# Fitting a helical minibinder to a Eubacteriales nucleic acid-binding protein

The surface covered on the target, a nucleic acid-binding protein from Eubacteriales, was formed mainly by two helical stretches. They presented a hydrophobic patch of isoleucine, leucine, valine and methionine, bordered largely by lysines and arginines. An 81-residue minibinder lay across it with its first two helices.

Target sequence: MIVISDTTPILSLLKAGRLDLLQKLYESVIIPEAVYDELTINPLFKNERDKISGCPFLKVEKTENLKSVRILRDVTGLDAGESEALIIYDEKQADLLLIDEHKERSVAKRMSVEYIGTLGIFMLAYDKKILSTEEIEKCLNILLNKNIRLSRRLCNKVLCYVGSDKTI

Starting binder sequence: QSDEEEDEKWFELFLNIALQIVADFIEGAEEGEEFDEEEFEWVEEMFDNAWKVGEEYGVNTDYLRELLQFLRDKYRRAKRQ

The predicted pose of the binder on its target:
Amino acid sequence: MIVISDTTPILSLLKAGRLDLLQKLYESVIIPEAVYDELTINPLFKNERDKISGCPFLKVEKTENLKSVRILRDVTGLDAGESEALIIYDEKQADLLLIDEHKERSVAKRMSVEYIGTLGIFMLAYDKKILSTEEIEKCLNILLNKNIRLSRRLCNKVLCYVGSDKTI
Amino acid sequence: QSDEEEDEKWFELFLNIALQIVADFIEGAEEGEEFDEEEFEWVEEMFDNAWKVGEEYGVNTDYLRELLQFLRDKYRRAKRQ
Repeated sequence: MIVISDTTPILSLLKAGRLDLLQKLYESVIIPEAVYDELTINPLFKNERDKISGCPFLKVEKTENLKSVRILRDVTGLDAGESEALIIYDEKQADLLLIDEHKERSVAKRMSVEYIGTLGIFMLAYDKKILSTEEIEKCLNILLNKNIRLSRRLCNKVLCYVGSDKTI
Repeated sequence: QSDEEEDEKWFELFLNIALQIVADFIEGAEEGEEFDEEEFEWVEEMFDNAWKVGEEYGVNTDYLRELLQFLRDKYRRAKRQ
């Protein structure tokens, strides 16, 4: 199984303390060079940098089609990491792309890319008995306090799915 | 395949994706769906980018310009309703 991730799912899992889920679910995950650079060079991610650079199950890949990446960015306005992820998905004939951002999901859908986000990873971990209901409640609470990109409606859908009686 | 021919194929693919996104927003707006300002700004950005990219990659943009202007006008009318 070939799995590729954009920046946001990596950051979300790191902030929840559960980056290990990627290894448990997929053994290894490819990240584009632009995503790796963003996570390791950007001072906003200073605390995350060492965990990313030392992570044995994150594999950095370069696209060989820089022109198609540039064209995709120019037409859609997606950033470098988002565009590299979509092009590498095609180059590798990947099985899954991990993305949370609305713009990238809209493009991925129309490219017939199979994708899930951070919340989908939690639901899958629940189904595989890697995470309990209580652990998922904790992860969602941590993310809502640290990363505000998750909609309250979608979080409540996940809580319902995993058998929680809580709402957010 | 020449570099120019490959560039034209990638441009056409991604332009068609952008047009599908715009068409879906217009359909939603005509059906009374709410949309946020970030999505509207993104659609406008794709129009501006398509012209610039078409010139850079040597693609005939005259037809595309007319189509994009038509979709933009329709989108703005749907937003006002």

All structures and effects described here were computed, and none was confirmed by experiment. Each candidate was made from the current lead, initially the starting design, and compared with it.

## The flanks of the hydrophobic patch

The first candidate, I21L+E45V, was predicted to bind more weakly than the start. On binder helix 1, I21 had rested against target S106, V107 and R110, while E45 on helix 2 had only grazed target G77 and K103. The mutant could not be placed reliably, so its contacts offered no explanation, and neither mutation could be blamed alone.

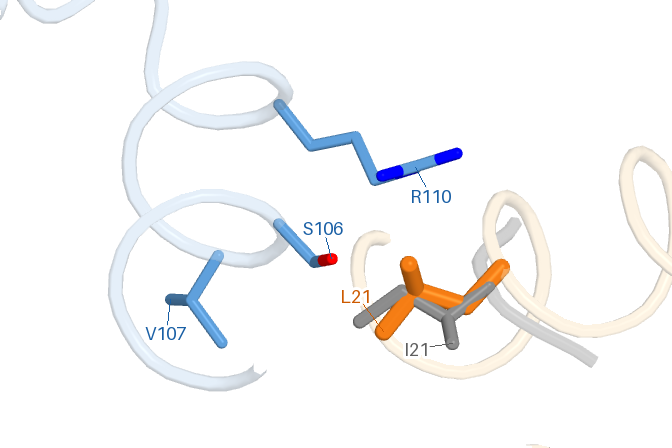
Binder mutation I21L is shown near target S106, V107 and R110, with the old side chain in gray, the new one in orange and target residues in blue. Throughout, dashed lines are the polar contacts of just the one model drawn; the discussion ignores those that don't recur across predictions.

With L15F+E56Q, predicted affinity was essentially unchanged. Binder position 15 only brushed target V75, whether leucine or phenylalanine. E56Q removed a negative charge from beside target D74, which might have relieved repulsion, but the pair brought no net benefit and was not kept.

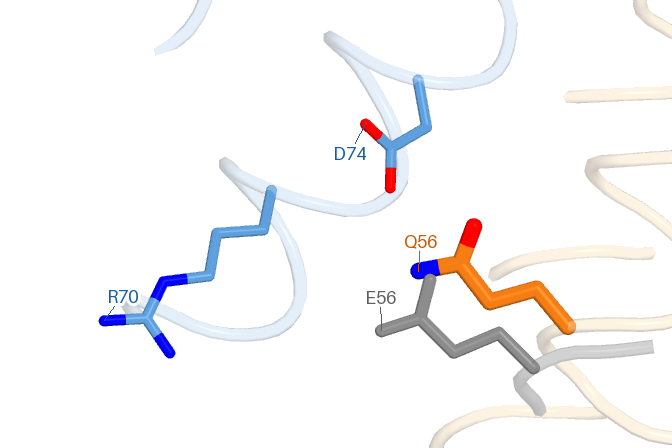
Binder mutation E56Q is shown with target R70 and D74.

M46I increased predicted affinity and became the current lead. Methionine on binder helix 2 had leaned on target T76, whereas isoleucine made only light contact with target V75 and T76. The contacts did not explain the gain, although a shorter, less flexible side chain may have been easier to accommodate.

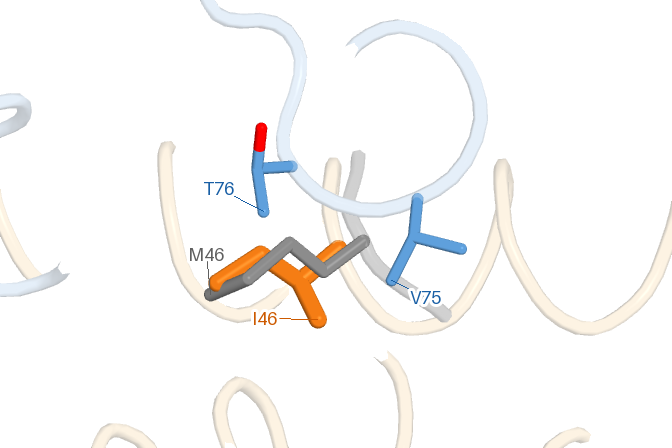
Binder mutation M46I is shown with target V75 and T76.

## The core of the interface

The candidate W42F+Y63E was predicted to bind much worse than the M46I lead. On binder helix 2, W42 had hydrogen-bonded to the backbone of target T76 and lain against target K103, S106 and V107. Phenylalanine kept only the K103 contact. Binder position 63, on helix 3, had no steady partner on the target before or after.

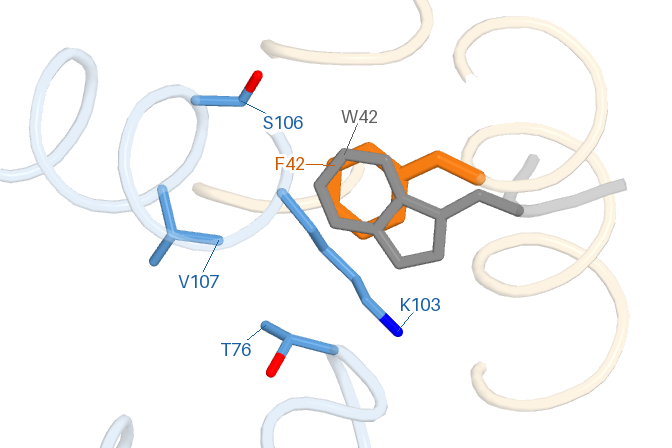
Binder mutation W42F, from W42F+Y63E, is shown with target T76, K103, S106 and V107.

W42F alone also decreased predicted affinity sharply, so Y63E was not needed for the loss. This time phenylalanine still reached target K103, S106 and V107, but it lacked the indole NH that had bonded to the target T76 backbone. The site appeared to depend on that bond, on the larger ring, or on both.

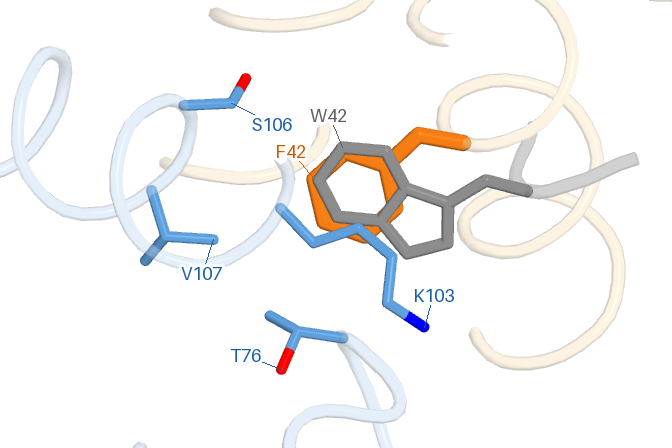
The single binder mutation W42F is shown with target T76, K103, S106 and V107.

For A18I+E45T, predicted affinity decreased greatly. In the current lead, binder A18 sat on helix 1 just within reach of target V75, and binder E45 formed a salt bridge with target K103. Crowding at position 18 or loss of that charge pair could have been responsible, but no dependable model of the complex emerged.

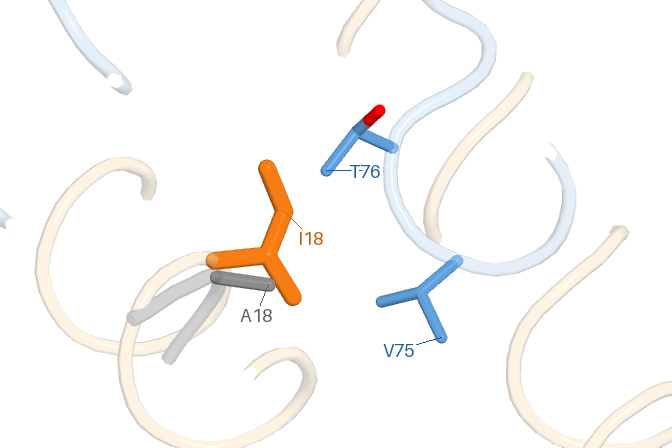
Binder mutation A18I is shown with target V75 and T76.

The F14A candidate was predicted to bind far more weakly. From binder helix 1, the F14 ring had spanned target S68, I71, L72, V75 and I87, of which alanine reached only V75. New contacts elsewhere, including a hydrogen bond from binder N49 to the target D74 backbone, apparently could not make up for uncovering this nonpolar surface.

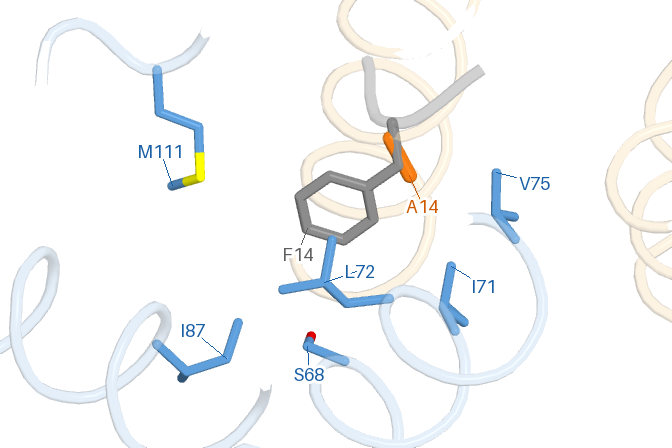
Binder mutation F14A is shown with target S68, I71, L72, V75, I87 and M111.

I17M produced a large decrease in predicted affinity. Binder I17, a helical turn beyond F14, had fitted against target R110 and M111, and with methionine the binder's placement became uncertain. Since both residues are hydrophobic, the compact, branched shape of isoleucine probably mattered.

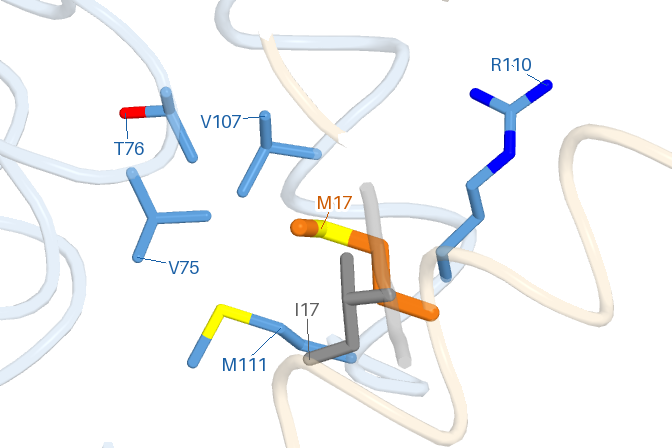
Binder mutation I17M is shown with target V75, T76, V107, R110 and M111.

The triple mutant E6R+F11V+F14T was predicted to bind worse. Binder position 6 lost its faint contact with target N65, V11 kept target I71 but let go of V75, and T14 retained only target L72 and V75. Binder W10 newly reached target I87, and L15 settled against target V75. These shifts may have partly offset the loss of two aromatic rings, though the individual effects could not be separated.

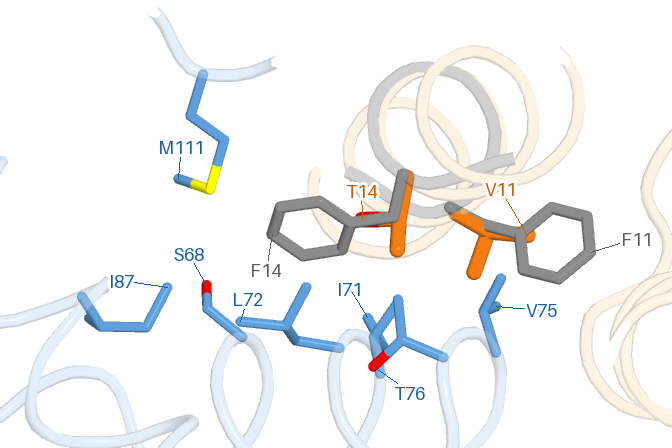
Binder mutations F14T and F11V are shown with target S68, I71, L72, V75, T76, I87 and M111.

With F14Q, the binder was predicted to bind much more weakly, and no trustworthy bound arrangement was found. A polar amide would be expected to suit target I71, L72, V75 and I87 poorly. Every candidate lacking F14 had fallen behind, which suggested a need for a large nonpolar side chain there.

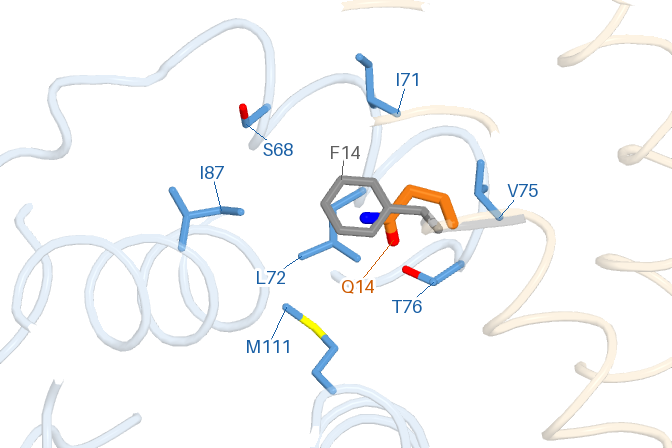
Binder mutation F14Q is shown with target S68, I71, L72, V75, T76, I87 and M111.

W42Y+Y57W decreased predicted affinity steeply. Binder Y57, on helix 2, had contacted target I71, and tryptophan added bulk there. At position 42, tyrosine could donate a hydrogen bond, but from a different place than the indole NH. The modelled complex was too uncertain to show whether either change was at fault.

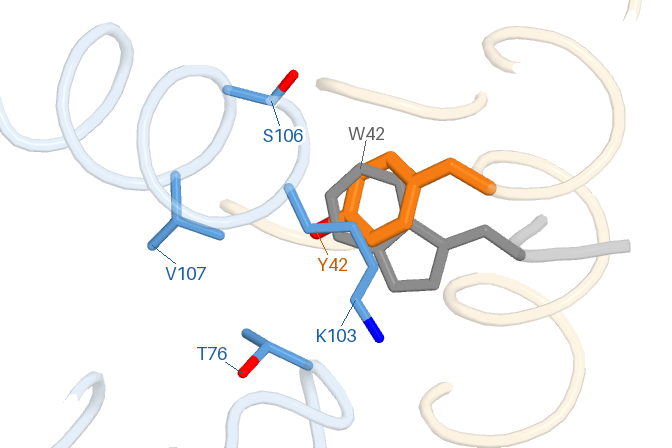
Binder mutation W42Y is shown with target T76, K103, S106 and V107.

## Helix 1 and the charged rim

The D7Y candidate was predicted to bind far worse. Near the start of binder helix 1, D7 had formed a salt bridge with target K67 and touched target I71. Tyrosine lay against both without the charge pairing, and binder F14 lost contact with target V75. Either the missing charge or the added bulk might have caused the decline.

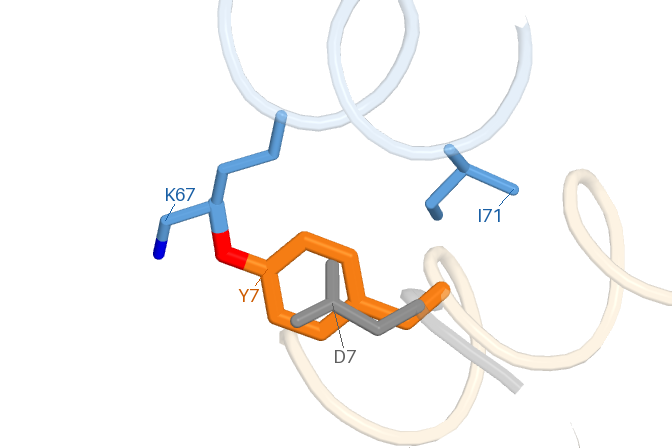
Binder mutation D7Y is shown with target K67 and I71.

For L15Y+A18V+D24A, predicted affinity again decreased greatly. Binder Y15 only skimmed target V75, as leucine had, while V18 pressed more closely against it. D24A removed a salt bridge to target R110. That loss was a plausible cause, but so was crowding at position 18, and the M46I design remained the current lead.

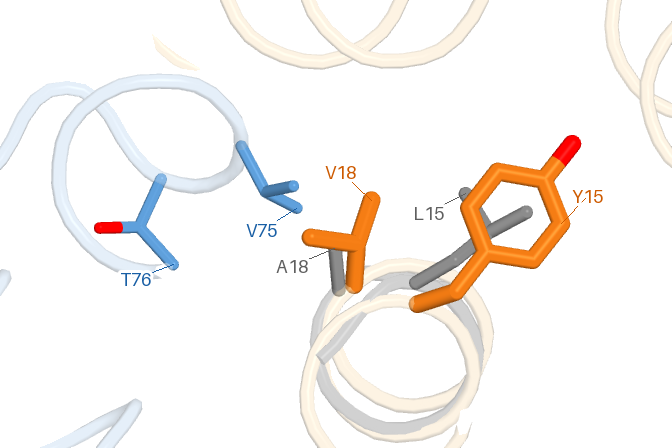
Binder mutations A18V and L15Y are shown with target V75 and T76.

The candidate W10Y+E12K+I21V was predicted to bind more tightly, and all three mutations were carried forward. Binder W10 had hydrogen-bonded to target S68. Y10 bonded to target N65 instead, stayed against S68 and I71, and also met K67. Binder V21 kept the partners of isoleucine, and position 12 remained without steady target contact. Elsewhere, binder E6 gained a salt bridge to target K67 and Q20 a hydrogen bond to target R110, while binder F11 left target I71. The new polar contacts may have helped, but no mutation could be credited alone.

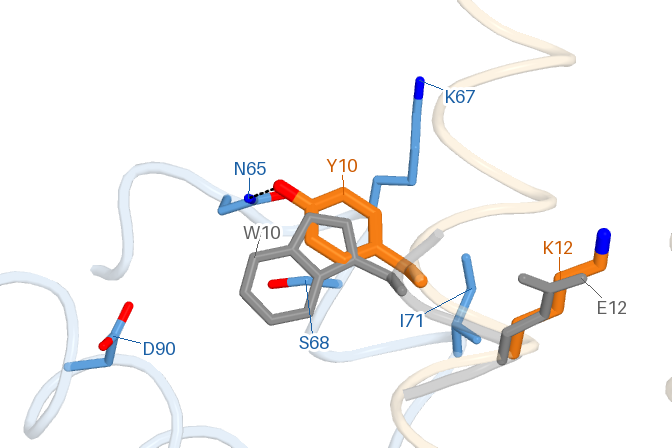
Binder mutations W10Y and E12K are shown with target N65, K67, S68, I71 and D90.

Adding D7N+K79R increased predicted affinity over that new lead, and both were kept. Binder N7 still touched target I71 but no longer engaged target K67, and binder E39 lost contact with target H102. Position 79, on binder helix 3, had no steady target contact in either form. The contacts did not account for the gain. They did suggest that the D7 salt bridge was dispensable here, perhaps because binder D3 and E6 both paired with target K67.

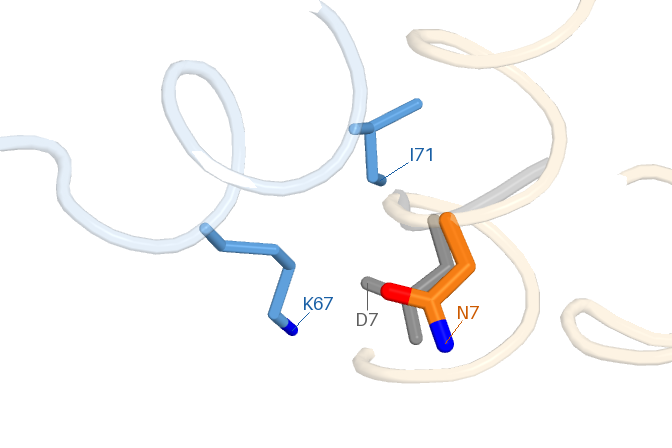
Binder mutation D7N is shown with target K67 and I71.

## The whole interface

The best design was D7N+W10Y+E12K+I21V+M46I+K79R, which was predicted to bind far more tightly than the start, with a confidently modelled interface.

Final binder sequence: QSDEEENEKYFKLFLNIALQVVADFIEGAEEGEEFDEEEFEWVEEIFDNAWKVGEEYGVNTDYLRELLQFLRDKYRRARRQ

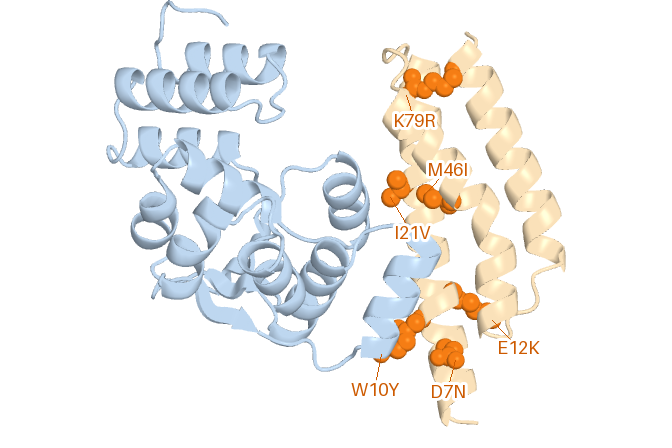
The final complex is shown with the target in pale blue, the binder in pale orange and the side chains that differ from the start as orange spheres.

The predictions favored a binder with a closely fitted hydrophobic core. This meant a large nonpolar ring at position 14 over target I71, L72, V75 and I87, a branched isoleucine at 17 against target M111, and tryptophan at 42, bonding to the target T76 backbone while covering K103, S106 and V107. Isoleucine was preferred to methionine at binder position 46, and valine was accommodated at 21.

Around this core, the favored design was polar. Acidic binder residues at 3 and 6 met target K67, binder Y10 bonded to target N65, and binder Q20 and D24 engaged target R110, although none of these was tested alone. The clearest changes to avoid were a small or polar residue at binder position 14, methionine at 17, phenylalanine at 42 and tyrosine at 7. Enlarging binder A18 or removing the charge of D24 also looked unfavorable, but only on the evidence of combined mutations.